# Nanobody edits against a DUF3303 domain-containing protein

Target, a DUF3303 domain-containing protein: MSLMDALFYWLQMKWVSSAHPDDEAARETLLFFAQILSEDHGLTSFEVSSMDAGKVHVTYLKFDGSSRTVWFDREAVEQLNREMFGSPDNGNDDSDEAEEEETV

Starting nanobody, numbered sequentially along the chain: EVQLLESGGGEVQPGGSLRLSCAASGFDISKSIMSWYRQAPGKQREWVSVISKQGGTIYAESVKGRFTISRDNAKNTLYLQMSSLRAEDTAVYYCAKSTFSRSGSERYWGQGTLVTVKP

Backbone model:
């Protein structure tokens, strides 16, 4: 699994866990992907550094001190929460647009 | 003591299927986050799939739609159903248990089972 893929899964779970703070399983899955980032990809830090309506930027630091910022499509990051916790239609059209633009 | 024993690996033709098993002992699989990893020759070990304590599943993009992670809590056994196998799926497959506490995180590994997809 590439670093970009691992960051994406971590972001998806960060979104899910933030939207559902009492969901212990979501929080542990978030920690699982954080473990992959730190132990398998050698990151010493990784965080959302900015966000707008279309993009989520992540800045990360490696053990050697090098730093990079990458970005992901915001709709794609929010997709898993809609798939896991949406009833029919929560992931579509009118409510979808409102939720995507307001949730960060 | 935590033990994880993988089985079910073997040789298969492209497009074929295999089911891997991971017998767990020393802990209750239903109360753990469980995962599959694989390591192809000359490559780093990579994550394949994870199942949460509540049964939620997530897959690496390379296997999504072809692999299914599941568990049988009564048998304390984790499974990976693999279908539509490709040459790039050739690897040693490991099951793993992850734990998270205030003092840090730990990952426990099985010995692995070899899957070979012949060209």
């Amino acid at each position: 699994m590439s670093l970009m893929d691992a960051l994406f899964y971590w972001l998806q779970m960060k979104w899910v866990s933030s939207a559902h703070p009492d969901d212990e399983a979501a929080r542990e899955t978030l920690l699982f992907f954080a473990q992959i980032l730190s132990e398998d990809h050698g990151l010493t830090s990784f965080e959302v550094s900015s966000m707008d309506a279309g993009k989520v930027h992540v800045t990360y630091l490696k053990f050697d001190g090098s730093s990079r910022t990458v970005w992901f499509d915001r709709e794609a990051v929010e997709q898993l929460n809609r798939e896991m916790f949406g009833s029919p239609d929560n992931g579509n059209d009118d409510s979808d647009e409102a939720e995507e633009e307001e949730t960060v | 003591e935590v033990q994880l024993l993988e089985s079910g690996g073997g040789e298969v033709q492209p497009g074929g299927s295999l089911r891997l098993s991971c017998a767990a002992s020393g802990f209750d699989i239903s109360k753990s986050i469980m995962s599959w990893y694989r390591q192809a020759p000359g490559k780093q070990r990579e994550w394949v799939s994870v199942i949460s304590k509540q049964g939620g599943t997530i897959y690496a993009e390379s296997v999504k739609g072809r692999f299914t992670i599941s568990r049988d809590n009564a048998k304390n056994t984790l499974y990976l159903q693999m279908s539509s196998l490709r040459a790039e799926d050739t690897a040693v497959y490991y099951c793993a248990k992850s734990t998270f506490s205030r003092s840090g995180s730990e990952r426990y590994w099985g010995q692995g089972t070899l899957v070979t997809v012949k060209p």

All structures and effects on binding come from computational prediction, not measurement.

## CDR3 and the region around target F32

Round 1 makes the CDR3 edit S98Y, which is predicted to weaken binding greatly. In the parent sequence, S98 hydrogen-bonds to target Q35. Tyrosine may be too bulky here, but the variant cannot be placed reliably on the target.

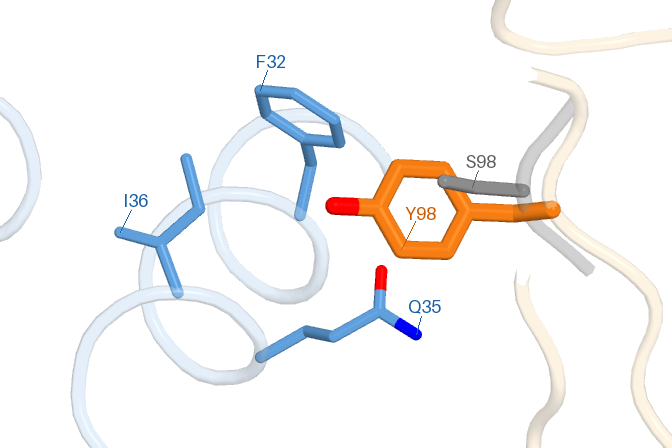
S98Y overlaid on the parent pose near target F32, Q35 and I36, with the old side chain gray, the new one orange and target residues blue. In every panel, a dashed line is a polar contact in that particular model; some don't hold up in repeat predictions, and the text doesn't count them.

In round 2, R107T, also in CDR3, ranks far lower. R107 forms salt bridges with target E39 and D40 and rests against Q35. The variant's binding geometry is uncertain, but a short, neutral threonine cannot supply that charge pairing.

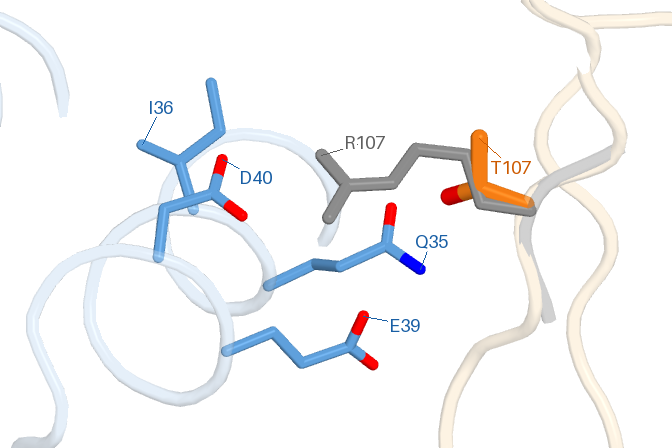
R107T overlaid on the parent pose, with target Q35, I36, E39 and D40.

Round 3 tests K53R+R107T, and the modelled interaction gets much weaker. K53 in CDR2 forms a salt bridge with target E28, and arginine retains its charge. No dependable complex emerges, and R107T alone could account for the drop.

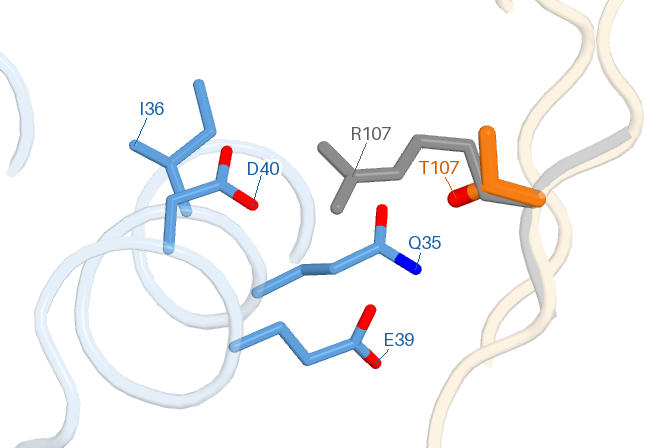
The R107T edit of this pair, overlaid on the parent pose beside target Q35, E39 and D40.

S35V, the CDR1 edit of round 4, is predicted to bind far worse. S35 lies against target F32. The new contacts are unresolved, although a branched side chain may crowd that ring.

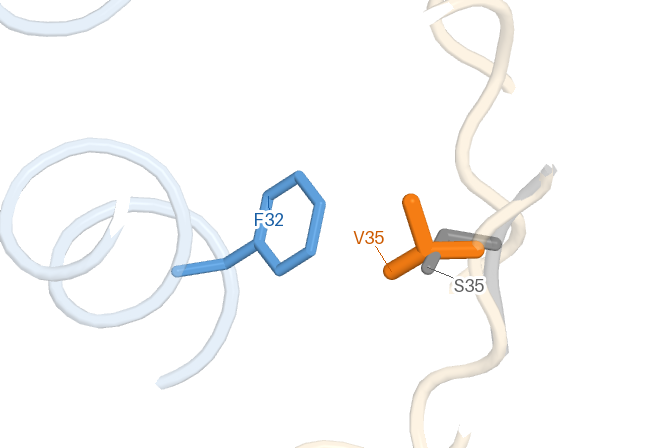
S35V overlaid on the parent pose next to target F32.

## CDR2 positions 56 and 58, and CDR3 position 100

Round 5 introduces G56Y+I58F in CDR2 and is predicted to strengthen binding greatly, so this variant becomes the parent sequence. G56 has no stable contact, whereas Y56 reaches target M84. F58 keeps the isoleucine's contacts with target Y9, M13 and F33 and adds T29 and L80. The rings probably cover this largely hydrophobic surface more fully, though their contributions cannot be separated. Among other shifts, binder V50 meets target F33 and binder S98 loses its hydrogen bond to target Q35.

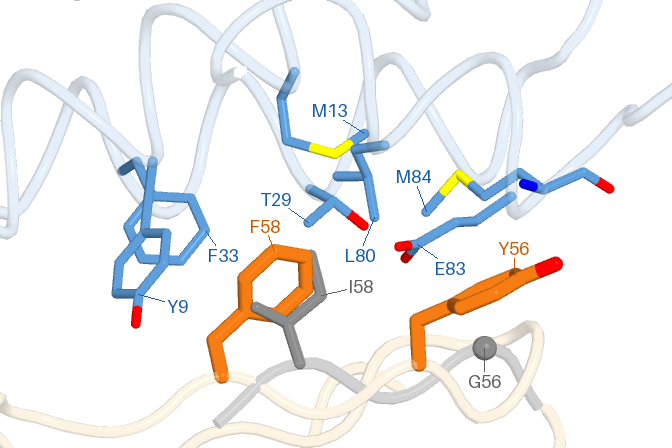
G56Y+I58F with target Y9, M13, T29, F33, L80, E83 and M84.

For Y56G+F100Y in round 6, the predicted effect is strongly negative. The first edit removes the ring touching target M84. The second adds a hydroxyl to a CDR3 ring lying against target E28, L31 and F32. The variant has no reliable placement, and this round alone cannot apportion the loss.

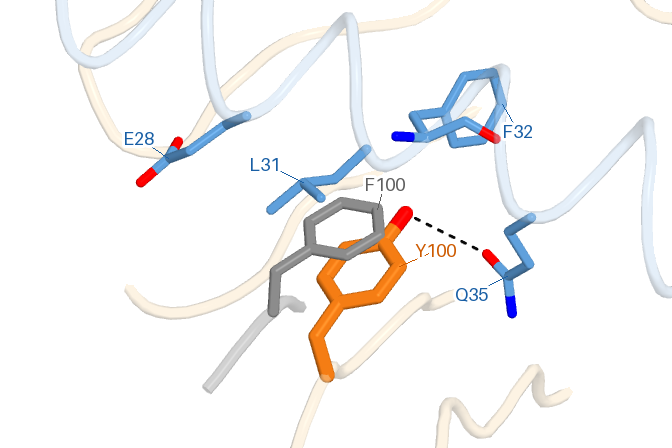
The F100Y edit beside target E28, L31, F32 and Q35.

Round 7, Y56F, leaves the ranking essentially unchanged, and the parent sequence is kept. Phenylalanine contacts target M84 as tyrosine does, which suggests that the hydroxyl is dispensable.

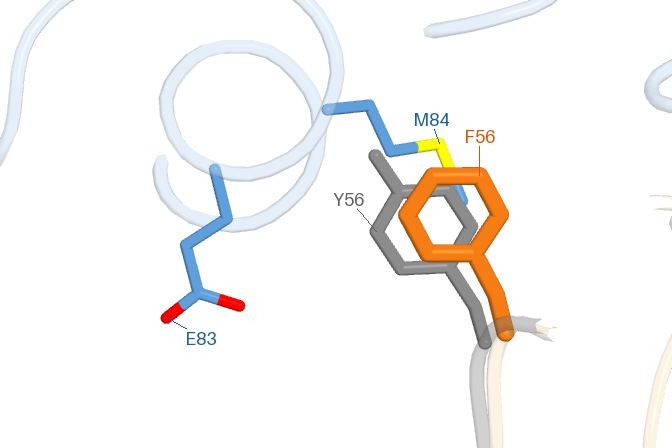
Y56F beside target E83 and M84.

In round 8, Y56W+F100Y ranks about level with the parent sequence and is not adopted. W56 still meets target M84, while Y100 keeps target L31 and F32 but loses E28. Because F100Y is tolerated here, the drop in round 6 probably reflects the missing ring at position 56.

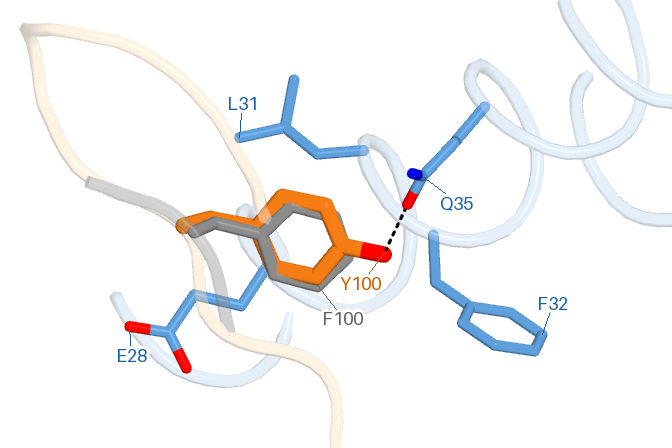
The F100Y edit of this pair, with target E28, L31, F32 and Q35.

## Contacts across the three loops

With S105R in round 9, the modelled interaction gets far weaker. S105 in CDR3 hydrogen-bonds to target Q35. Arginine might seem suited to the nearby target acids, but no credible complex results, perhaps because the site favors a small side chain.

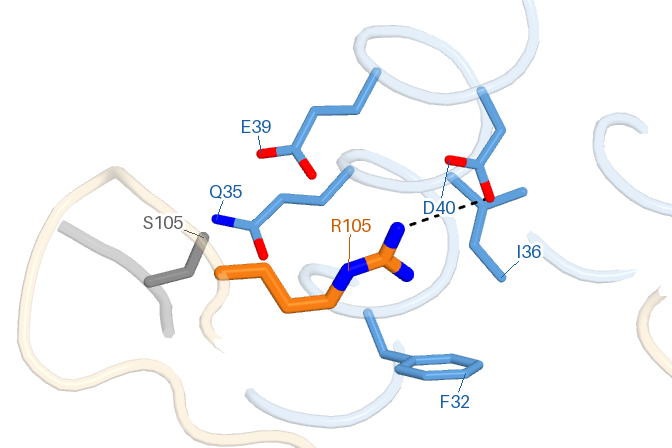
S105R near target F32, Q35, I36, E39 and D40.

Round 10 makes the CDR2 edits S52T+F58L, and the variant ranks lower. T52 rests against target T29, which serine only grazes. L58 holds target F33 and L80 but gives up Y9, M13 and T29. Reduced coverage at position 58 is a plausible cause, although neither edit is isolated.

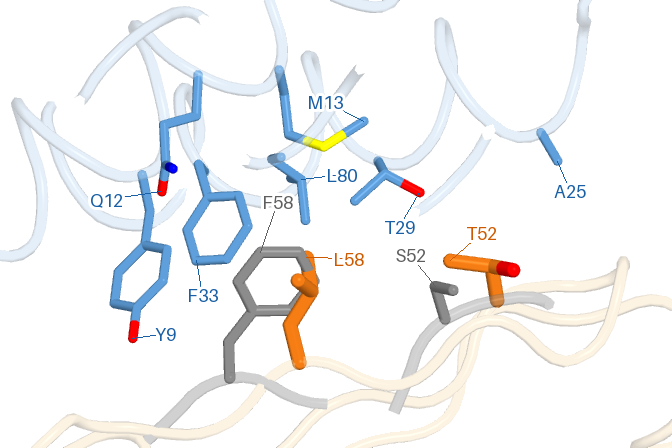
S52T+F58L with target Y9, M13, A25, T29, F33 and L80.

D28T+R107A, in round 11, is predicted to bind much worse. Binder position 28 in CDR1 makes no persistent contact before or after. A107 loses the salt bridges to target E39 and D40 and forms nothing in their place, making it the likelier cause.

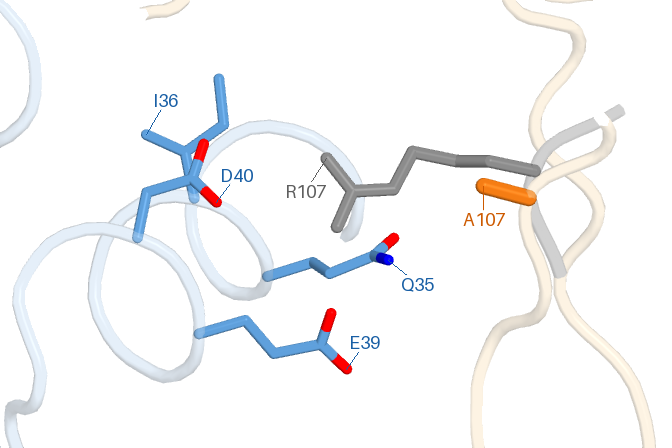
R107A beside target Q35, I36, E39 and D40.

Round 12 combines S35I+F58W, with a strongly negative predicted effect. Both edits enlarge side chains already in contact, S35 with target F32 and F58 with the patch around target F33. Either could overfill its site, but the model is too uncertain to tell.

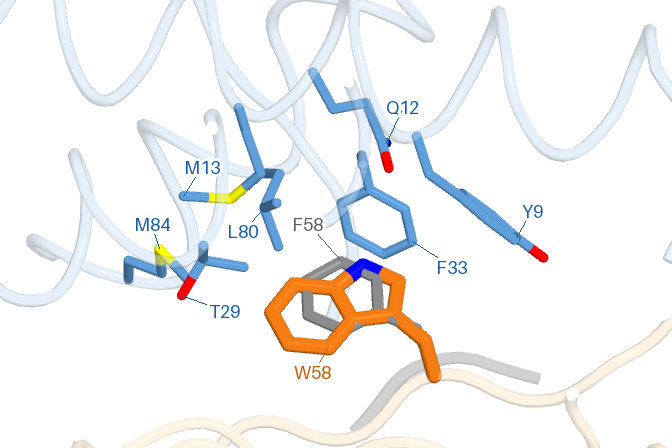
F58W among target Y9, M13, T29, F33, L80 and M84.

## CDR2 position 52 and the polar edge of CDR3

In round 13, S52N is predicted to strengthen binding and is carried into the parent sequence. Serine scarcely reaches target T29, whereas the longer asparagine hydrogen-bonds to it. Binder K53 also gains a salt bridge with target E24, while binder V50 loses contact with target F33. The new polar contacts plausibly outweigh that loss.

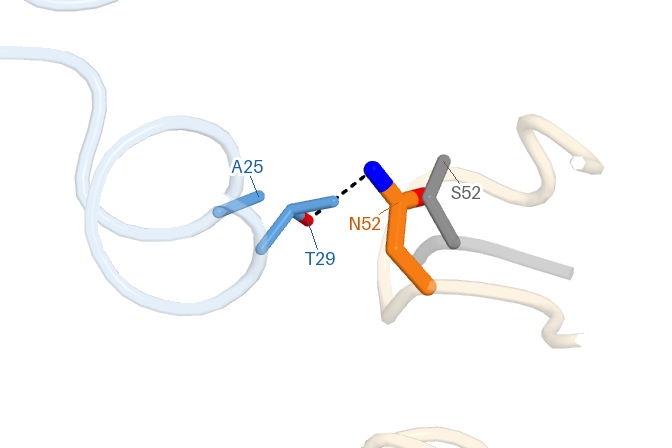
S52N beside target A25 and T29.

S105H ranks far lower in round 14. Like serine, histidine touches and hydrogen-bonds to target Q35, and it adds a backbone hydrogen bond there and contact with target F32. Binder R107 no longer rests on Q35, but the contacts do not readily explain so large a drop.

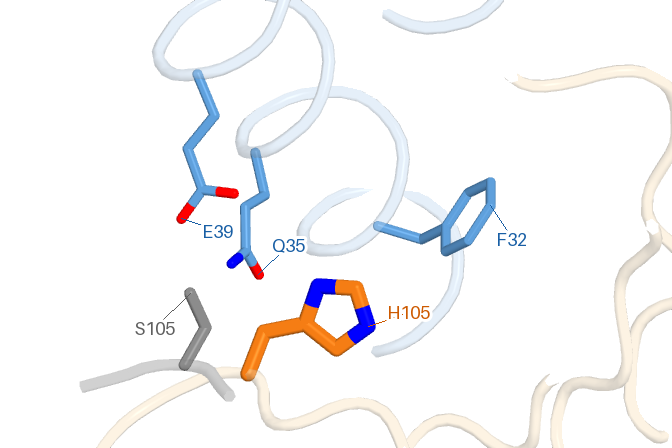
S105H with target F32, Q35 and E39.

Round 15 tests E106H+R107H, and the modelled interaction becomes much weaker. E106 only brushes target Q35, and H106 has no lasting contact. H107 hydrogen-bonds to Q35 but lacks the salt bridges to target E39 and D40, while binder S105 loses its bond to Q35. Shorter and mostly neutral, histidine appears to be a poor substitute for arginine.

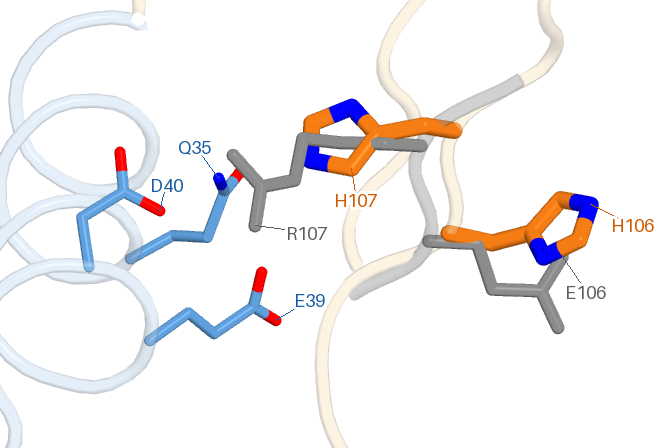
E106H+R107H near target Q35, E39 and D40.

In round 16, N52R is predicted to bind worse. Arginine trades the hydrogen bond to target T29 for one to the backbone of A25, and lies against target A25, T29 and M84. Binder Y56 gains a hydrogen bond to target E83. The compact link to T29 may be worth more than broader contact from a flexible side chain.

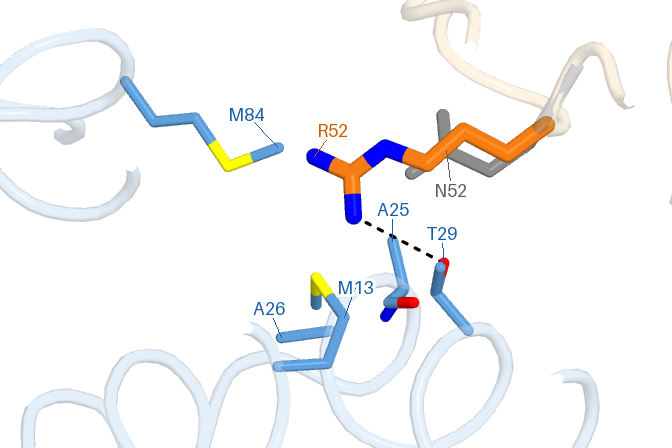
N52R among target M13, A25, A26, T29 and M84.

Round 17, S105T+R107Y, is predicted to weaken binding sharply. T105 preserves the serine's interactions with target Q35. Y107 lies against target F32 and Q35 but forfeits the salt bridges, which again points to the missing positive charge.

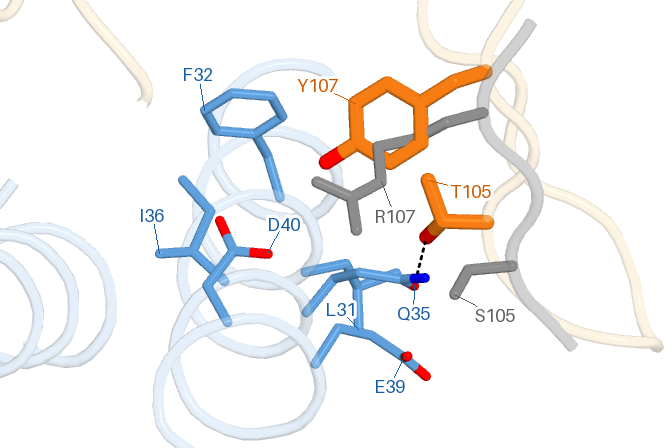
S105T+R107Y with target L31, F32, Q35, I36, E39 and D40.

## The surface around target F32 and F33

F58S ranks far lower in round 18. F58 spans target Y9, M13, T29, F33 and L80. The variant cannot be positioned with confidence, and a small polar serine presumably leaves this patch uncovered.

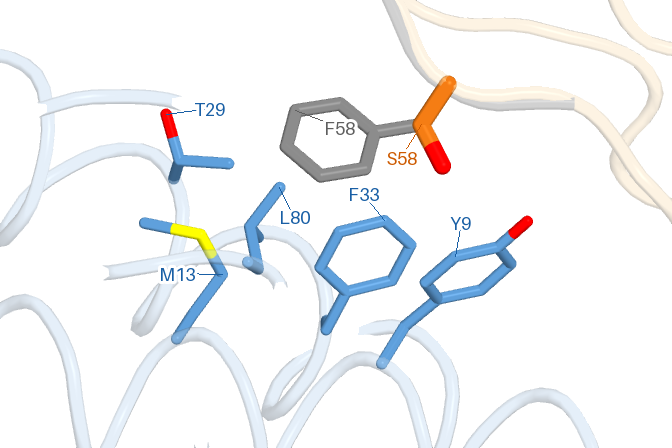
F58S overlaid on the parent pose, with target Y9, M13, T29, F33 and L80.

For I33Y+R107Y in round 19, the predicted effect is strongly negative. I33 in CDR1 touches target E28 and F32, and R107 pairs with target E39 and D40. The new contacts are undetermined. Losing arginine may be enough to explain the outcome, so I33Y cannot be judged separately.

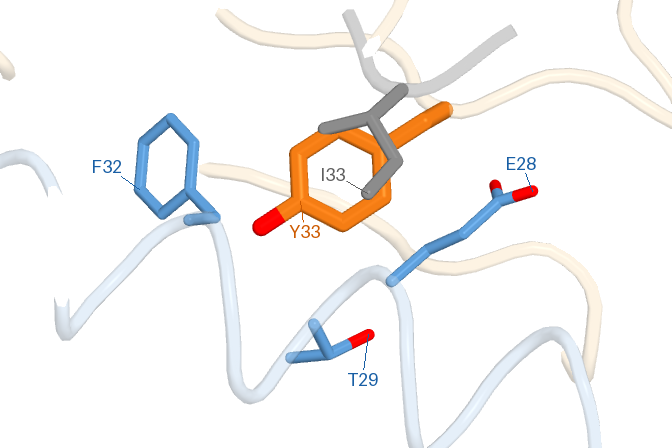
I33Y beside target E28, T29 and F32.

## The interface as a whole

The best design carries S52N+G56Y+I58F and ranks far higher than the starting nanobody, with moderate confidence in its predicted interface.

Final sequence: EVQLLESGGGEVQPGGSLRLSCAASGFDISKSIMSWYRQAPGKQREWVSVINKQGYTFYAESVKGRFTISRDNAKNTLYLQMSSLRAEDTAVYYCAKSTFSRSGSERYWGQGTLVTVKP

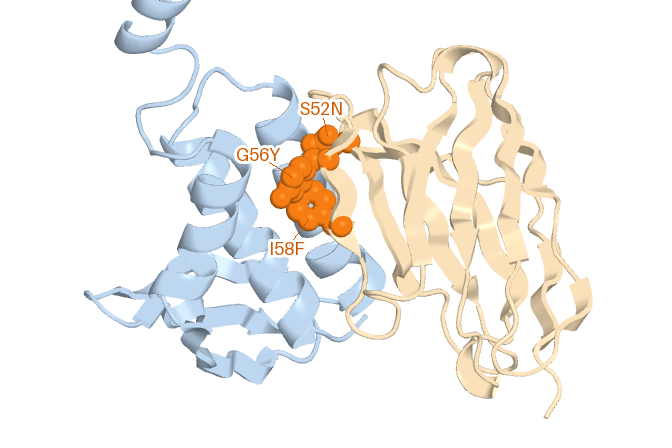
The final complex, with the target pale blue, the binder pale orange and the S52N+G56Y+I58F side chains as orange spheres.

The predictions favor a hydrophobic center flanked by specific polar contacts. Binder I33, S35, W47, V50 and F100 gather around target F32, with the unedited framework residue W47 also touching target M1, Y9, F33 and I36. In CDR2, the preferred combination is phenylalanine at 58 for the patch around target M13, F33 and L80, an aromatic ring at 56 against target M84, and asparagine at 52 to hydrogen-bond with target T29. In CDR3, it is serine at 105 beside target Q35 and arginine at 107 opposite target E39 and D40.

The predictions disfavor replacing R107, since every variant lacking it ranks far lower. They also argue against enlarging S35 or S105, shrinking F58 and, on evidence from paired edits, removing the ring at 56. Tyrosine at 98 and arginine at 52 are likewise disfavored. As S105H and N52R show, additional contacts do not by themselves make the modelled interaction stronger.